# Mutating a helical minibinder against a Nonomuraea alpha/beta fold hydrolase

The starting design was a 63-residue minibinder that laid two helices against its target, an alpha/beta fold hydrolase from Nonomuraea. The target sequence may represent a single domain of that protein.

Target sequence: MRAVHGRAQSRPVRHDETVLPVAGSLVRAYRAGAGTELVLLHGGRPGGGSGGGPDAGSGGGSGGARQAWEPVWTILARHARVTAPDLPGFGGTPTGGTVPTLTGYAAWLRTFLDACAIDRAALAGMSLGGGIALRAALDMPHRISRVAVCGRLDRRLDGVACPVLVLSGAPCRVADELAAFLCTAKGR

Starting design: MRESDEEIFEELLEDLQEDLKYLFRSNNPDDSPESRRRRERIKEIFREEFREAWDKWIRRERR

On the binder's first helix, Leu16 rested against target Leu102 and Leu128, while Asp19 hydrogen-bonded to the backbone of target Gly44, Arg45 and Leu128. On the second helix, Phe46 and Phe50 met a largely nonpolar surface around target Leu102, and Glu49 hydrogen-bonded to target Leu102 and Thr103.

All structures and binding outcomes here were computed, with no affinity measurements behind them. Each candidate was made from, and compared with, the best design so far, called the baseline.

## 1. p.Arg2Pro

Binder Arg2, in the loop at the amino terminus, had no stable contact with the target. Replacing it with proline was predicted to be neutral, and the baseline stood. Pro2 made no lasting contact either. Proline restricts the backbone and cannot donate a backbone hydrogen bond, but that probably mattered little outside a helix.

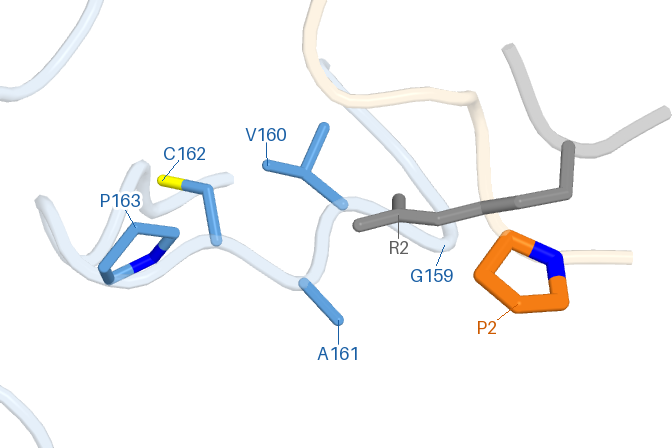
The site of p.Arg2Pro near target Gly159 to Pro163, with the old side chain in gray, the new one in orange and target residues in blue. Only one of the repeated predictions is pictured each time, with dashes for its possible hydrogen bonds; some don't hold up in repeat predictions, and the text doesn't count them.

## 2. p.Ile42Tyr

Ile42, on the binder's second helix, only grazed target Pro100. The tyrosine candidate was a better predicted binder and became the baseline.

Tyr42 lay against both Pro100 and Thr101 of the target. Aromatic rings pack well on proline, and the longer side chain plausibly closed a gap that isoleucine left open. The pose also shifted, adding contacts from binder Asp15, Trp54 and Trp57 to target Arg45, Leu165 and Leu167, respectively, so the benefit may not have been purely local.

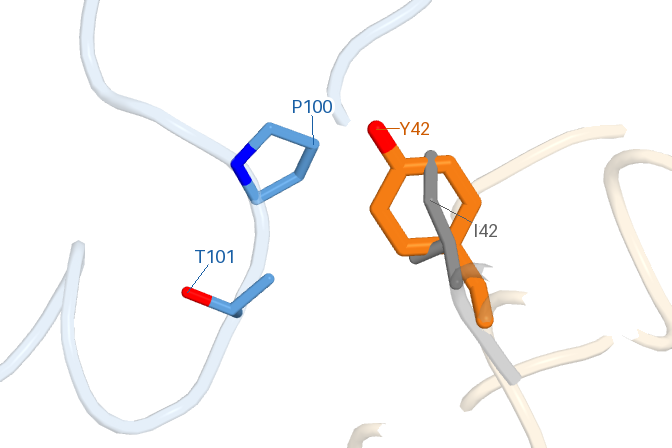
The p.Ile42Tyr mutation beside target Pro100 and Thr101.

## 3. p.Arg38Phe

Binder Arg38, on the second helix, made no consistent target contact. With phenylalanine there, predicted affinity was far lower, and the mutation was discarded.

The candidate could not be placed on the target with confidence, and the contacts did not explain why. Exchanging a charge for a hydrophobic ring may have disturbed the binder itself, but that remained conjecture.

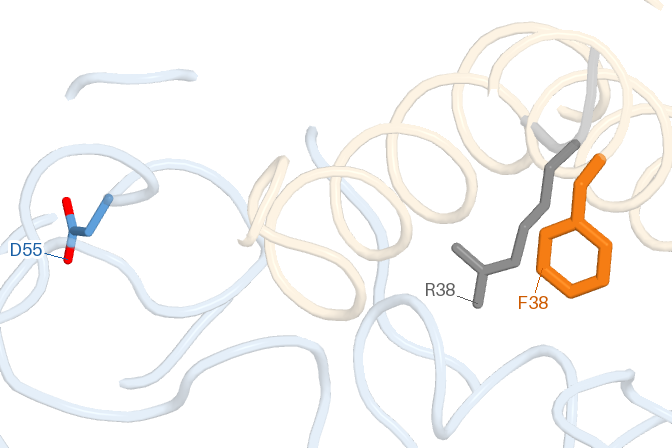
The p.Arg38Phe mutation, shown with target Asp55.

## 4. p.Ala53Leu

The methyl group of Ala53, on the binder's second helix, sat against target Leu134 and Leu138. Enlarging it to leucine gave a poorer predicted binder, so alanine stayed.

Leu53 touched both leucines and target Arg135 as well, but the pose moved. Binder Phe50 lost target Leu134, and binder Glu52 lost both its salt bridge to Arg135 and its contact with Leu138. The larger side chain seemed to act as a wedge, gaining contact at its neighbours' expense.

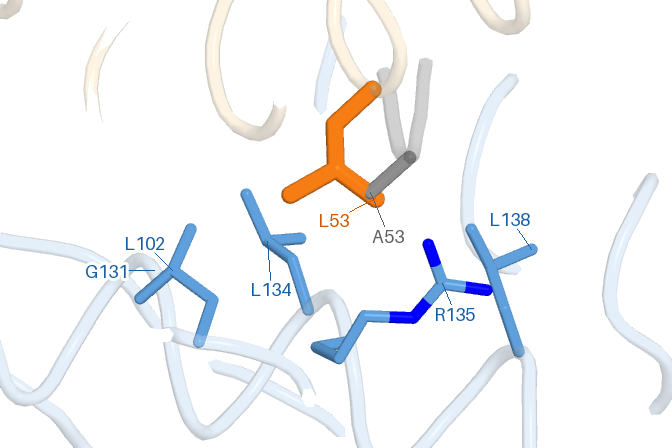
The p.Ala53Leu mutation facing target Leu134, Arg135 and Leu138.

## 5. p.Asp15Ser and p.Leu16Glu

Two adjacent residues on the binder's first helix changed together. Asp15 had formed a salt bridge and a backbone hydrogen bond with target Arg45, and Leu16 had touched target Leu102 and Leu128. The candidate scored far below the baseline and was dropped.

No reliable pose emerged. Serine could not supply the charge for a salt bridge, and glutamate brought a carboxylate to a hydrophobic patch. Either could have been costly, and their effects could not be separated.

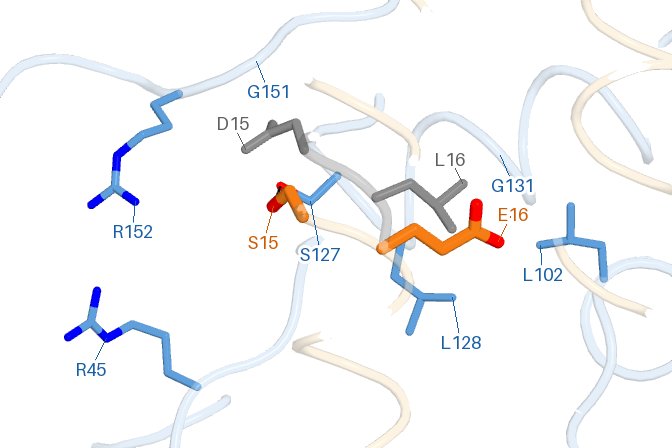
The p.Asp15Ser and p.Leu16Glu mutations near target Arg45, Leu102, Ser127 and Leu128.

## 6. p.Leu16Tyr

Here binder Leu16, which lay on target Leu102 and Leu128, was changed alone. Tyrosine was predicted to be deleterious, and the baseline was kept.

Again the model found no dependable placement. A rigid ring with a polar tip was probably a poor fit for a space that had held a compact aliphatic side chain.

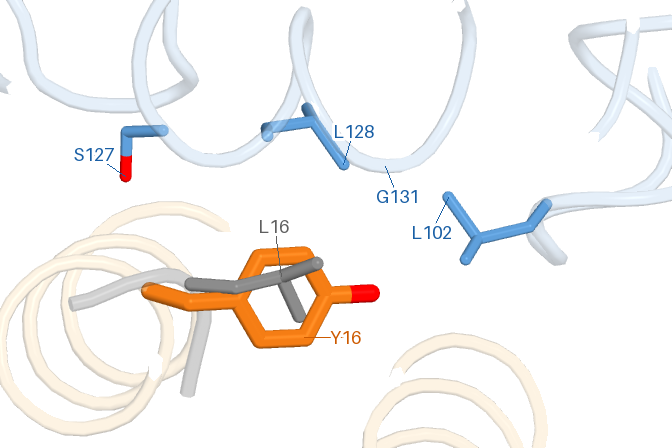
The p.Leu16Tyr mutation among target Leu102, Ser127, Leu128 and Gly131.

## 7. p.Glu49Gln

Glu49, on the binder's second helix, lay against target Leu102 and Thr103, hydrogen-bonding to the backbone of both and to the threonine side chain. Glutamine was predicted to be tolerated, though it offered no advantage and was not adopted.

Gln49 preserved these interactions. Because the amide has nearly the same shape and can still accept hydrogen bonds, the result suggested that reach and polarity mattered more here than negative charge.

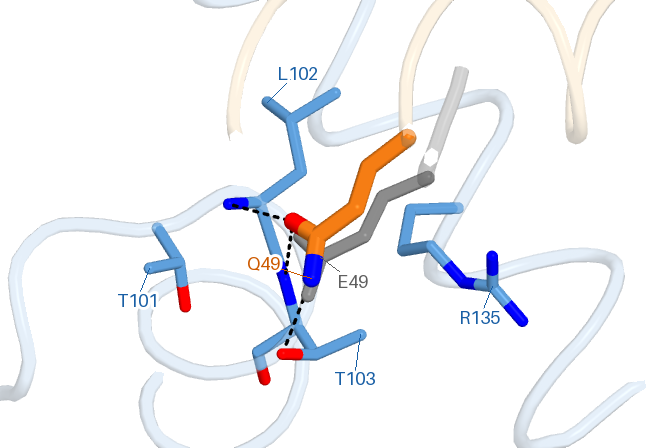
The p.Glu49Gln mutation beside target Thr101, Leu102, Thr103 and Arg135.

## 8. p.Trp57Met

Late in the binder's second helix, Trp57 contacted target Leu134, Ala137 and Leu167. The methionine candidate scored above the baseline and replaced it, carrying Tyr42 forward.

Met57 retained Leu134 and Ala137 but not Leu167, and as the pose adjusted, binder Trp54 left target Leu165. Added contact therefore did not account for the gain. A slender, flexible side chain may have let the helix settle more comfortably than the rigid indole had.

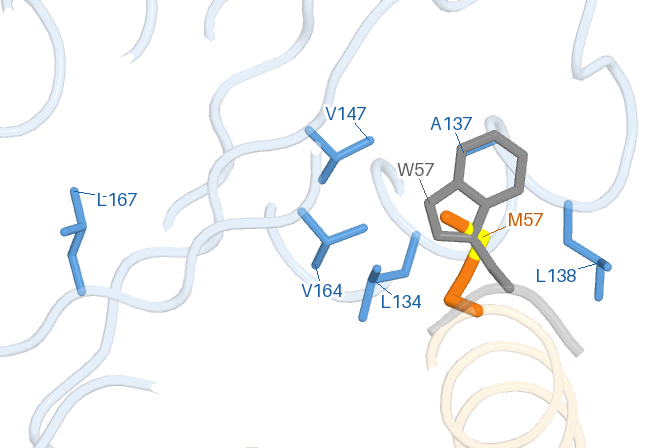
The p.Trp57Met mutation near target Leu134, Ala137, Leu138 and Leu167.

## 9. p.Glu14Ala

Binder Glu14, on the first helix, had no persistent partner on the target. Alanine left predicted affinity essentially unchanged and was not retained.

Ala14 likewise stayed clear of the target, and both residues suit a helix. Elsewhere a few contacts appeared, while binder Asp15 lost a hydrogen bond to the backbone of target Arg152, with no evident net effect.

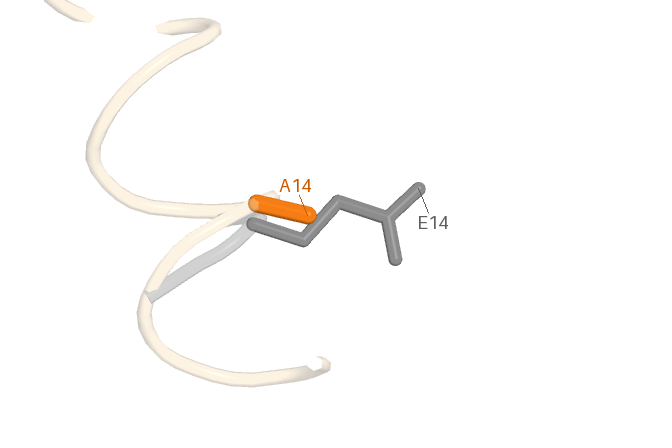
The p.Glu14Ala mutation, with no target residue close enough to be drawn.

## 10. p.Leu16Glu and p.Tyr22His

On the binder's first helix, Leu16 had met target Leu102 and Leu128, while Tyr22 had covered target Gly44, Arg45, Pro46 and Gly52. Mutating both produced a much poorer predicted binder, which was set aside.

In the shifted pose, Glu16 only brushed target Leu102, Ser127 and Leu128, and His22 kept just Arg45. Both positions had lost packing, so neither could be blamed alone. The recurrence of Glu16 from candidate 5 nevertheless hinted that charge suited this patch badly.

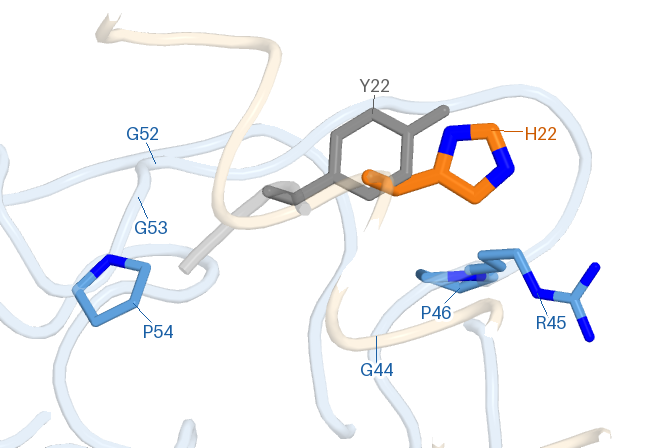
The p.Tyr22His mutation beside target Gly44, Arg45, Pro46 and Gly52.

## 11. p.Leu12Met

Binder Leu12, on the first helix, rested on Val149 in a target strand. Methionine scored level with the baseline, which remained in place.

Met12 touched the same valine despite a shift in pose. The site appeared to accept either of these similarly sized hydrophobic side chains.

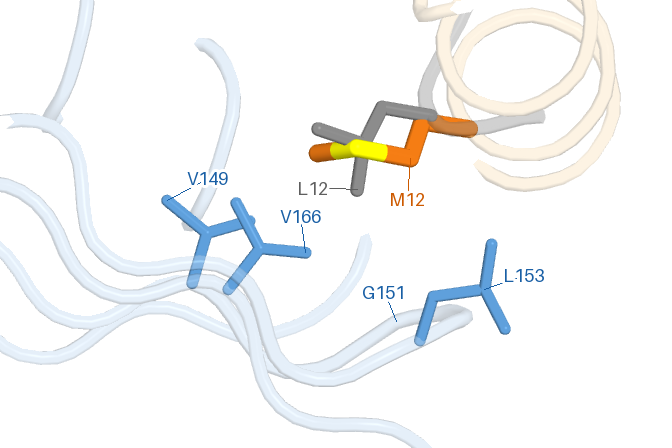
The p.Leu12Met mutation near target Val149, Gly151, Leu153 and Val166.

## 12. p.Leu12Met and p.Ser26Asn

The mutation of binder Leu12, the partner of target Val149, was now paired with one at Ser26, which lightly touched target Gly89 from farther along the same helix. The combination was predicted to be neutral, and neither mutation was kept.

Met12 again met Val149, and Asn26 formed a hydrogen bond to the Gly89 backbone. Since Met12 alone had been neutral, that bond apparently added little, perhaps because it merely replaced a bond to water.

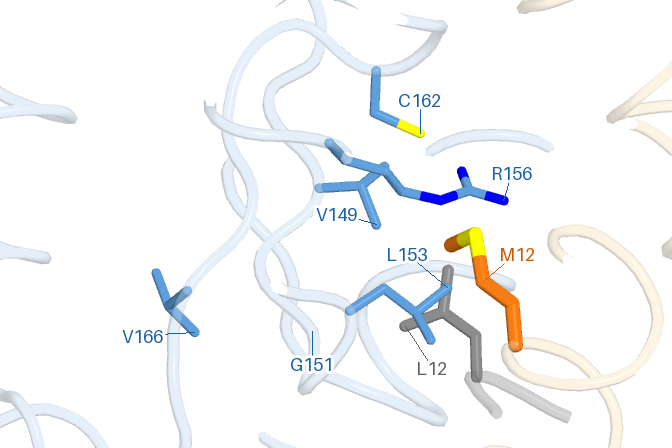
The p.Leu12Met mutation in this double mutant, with target Val149, Leu153 and Val166 nearby.

## 13. p.Ser4Ala

Ser4, at the start of the binder's first helix, did not regularly touch the target. Predicted affinity with alanine was about the same, so serine remained. Ala4 came just within reach of target Arg155, a contact probably too marginal to matter.

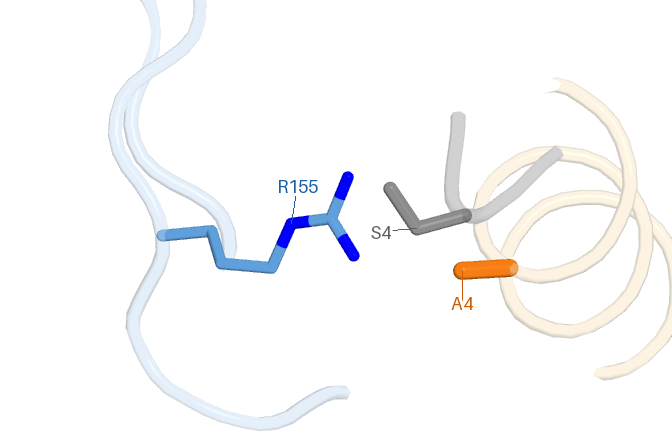
The p.Ser4Ala mutation near target Arg155.

## 14. p.Glu49Leu

Binder Glu49 still hydrogen-bonded to target Leu102 and Thr103, and also made a backbone hydrogen bond with target Arg135. Leucine was predicted to be severely damaging and was rejected.

The pose changed, leaving Leu49 against target Leu134, Arg135 and Leu138, with the hydrogen bonds gone. On the other helix, binder Asp15 lost its salt bridge to target Arg45, and binder Leu16 left target Leu128. Together with the tolerated glutamine, this suggested that hydrogen bonding at position 49 held the whole binder in register.

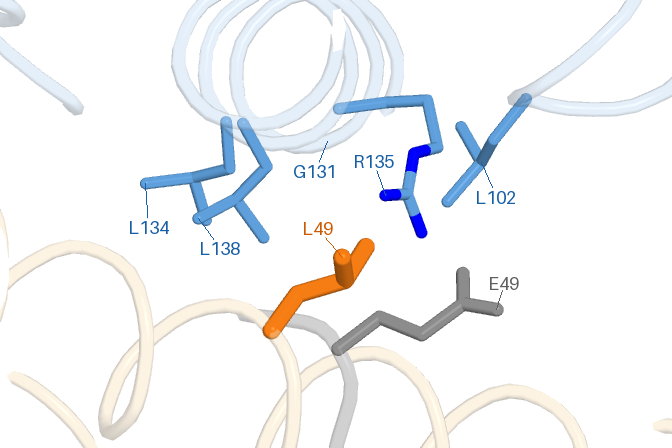
The p.Glu49Leu mutation near target Leu134, Arg135 and Leu138, with the old binder laid onto the new pose.

## 15. p.Asp19Val

Asp19, on the binder's first helix, nestled against target Gly43, Gly44 and Leu128. It hydrogen-bonded to the backbone of the latter two and formed a salt bridge with target Arg45. The valine candidate scored far below the baseline and went no further.

Its position on the target was uncertain. Valine's side chain can neither pair with arginine nor accept hydrogen bonds from backbone amides, so a polar anchor was probably lost.

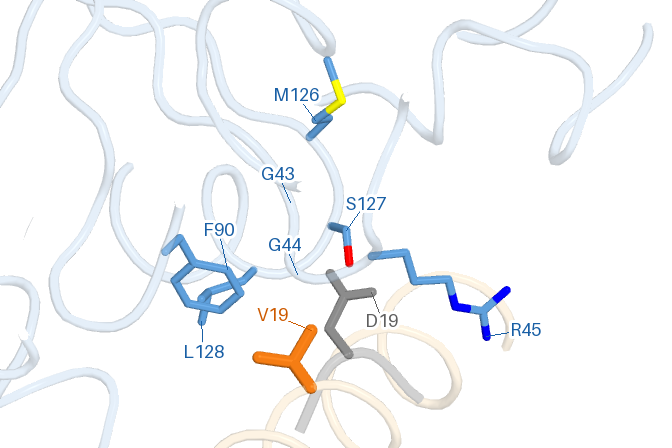
The p.Asp19Val mutation among target Gly43, Gly44, Arg45, Ser127 and Leu128.

## 16. p.Glu18Ile and p.Glu49Leu

Binder Glu18, on the first helix, had leaned on target Arg45, and binder Glu49 had hydrogen-bonded to target Leu102, Thr103 and Arg135. With both made hydrophobic, predicted affinity was much lower, and the baseline held.

No trustworthy pose was obtained. Leu49 alone had already caused a large predicted loss, so the candidate said little about Ile18, except that it offered no rescue.

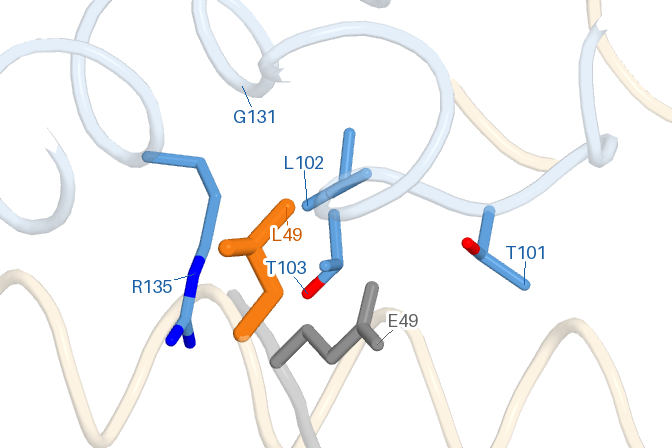
The p.Glu49Leu mutation near target Leu102, Thr103 and Arg135, with the variant laid onto the earlier design's pose.

## 17. p.Leu16Ile and p.Leu23Tyr

On the binder's first helix, Leu16 had contacted target Leu102 and Leu128, and Leu23 had contacted target Phe90 and Tyr105. This pair of mutations was predicted to be beneficial, and the candidate became the baseline.

Ile16 kept only Leu128. Tyr23 gave up Tyr105 but spread across target Gly89, Phe90, Thr95 and Pro100, while binder Asn27 gained a hydrogen bond to the Gly89 backbone. Binder Glu18 lost its contact with target Arg45, and Asp19 its salt bridge. Broader coverage of the loops by the aromatic ring was a plausible source of the gain, although neither mutation was tested alone.

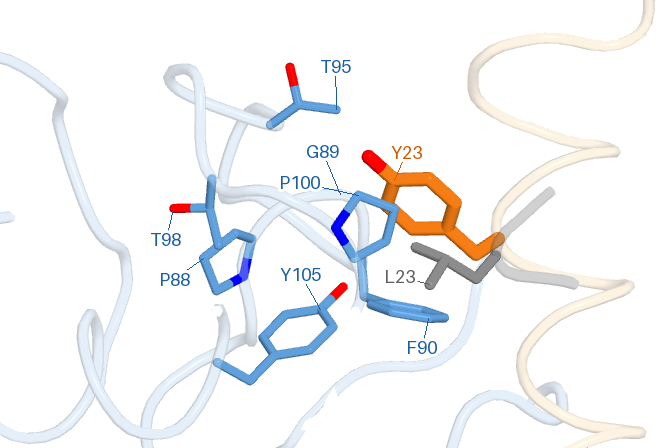
The p.Leu23Tyr mutation beside target Gly89, Phe90, Thr95, Pro100 and Tyr105.

## The final design

Candidate 17 was the best overall, combining p.Leu16Ile, p.Leu23Tyr, p.Ile42Tyr and p.Trp57Met. It was a far better predicted binder than the starting design, and its interface was modelled with confidence.

Final sequence: MRESDEEIFEELLEDIQEDLKYYFRSNNPDDSPESRRRRERYKEIFREEFREAWDKMIRRERR

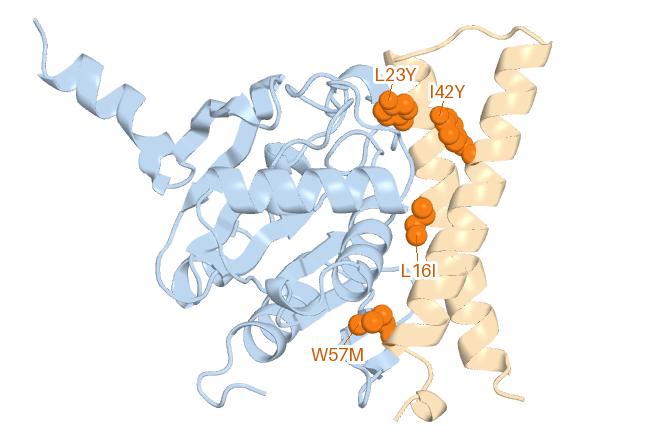
The final complex, with the target in pale blue, the binder in pale orange and the side chains that differ from the start as orange spheres.

## What the target wanted from a binder

The predictions favored polar anchors flanking a hydrophobic core. Binder Asp19 engaged the target backbone at Gly44 and Leu128, while position 49 called for a hydrogen-bonding side chain, glutamate or glutamine, at target Leu102 and Thr103. Binder Asp15 paired with target Arg45, although its contribution was never isolated.

In the core, the favored designs had leucine or isoleucine at binder position 16, against target Leu128, and retained the untested Phe46 and Phe50 around target Leu102. Binder tyrosines covered the target's loops: Tyr42 at Pro100 and Thr101, Tyr23 around Phe90, and Tyr22 at Gly44 to Pro46. Facing target Leu134, less bulk was preferred, with alanine over leucine at binder position 53 and methionine over tryptophan at 57.

The predictions argued against hydrophobic replacements for binder Asp19 or Glu49, against tyrosine and probably charge at position 16, and against phenylalanine at 38, despite that position's lack of steady contact. Mutations tried at binder positions 2, 4, 12, 14 and 26 made little predicted difference.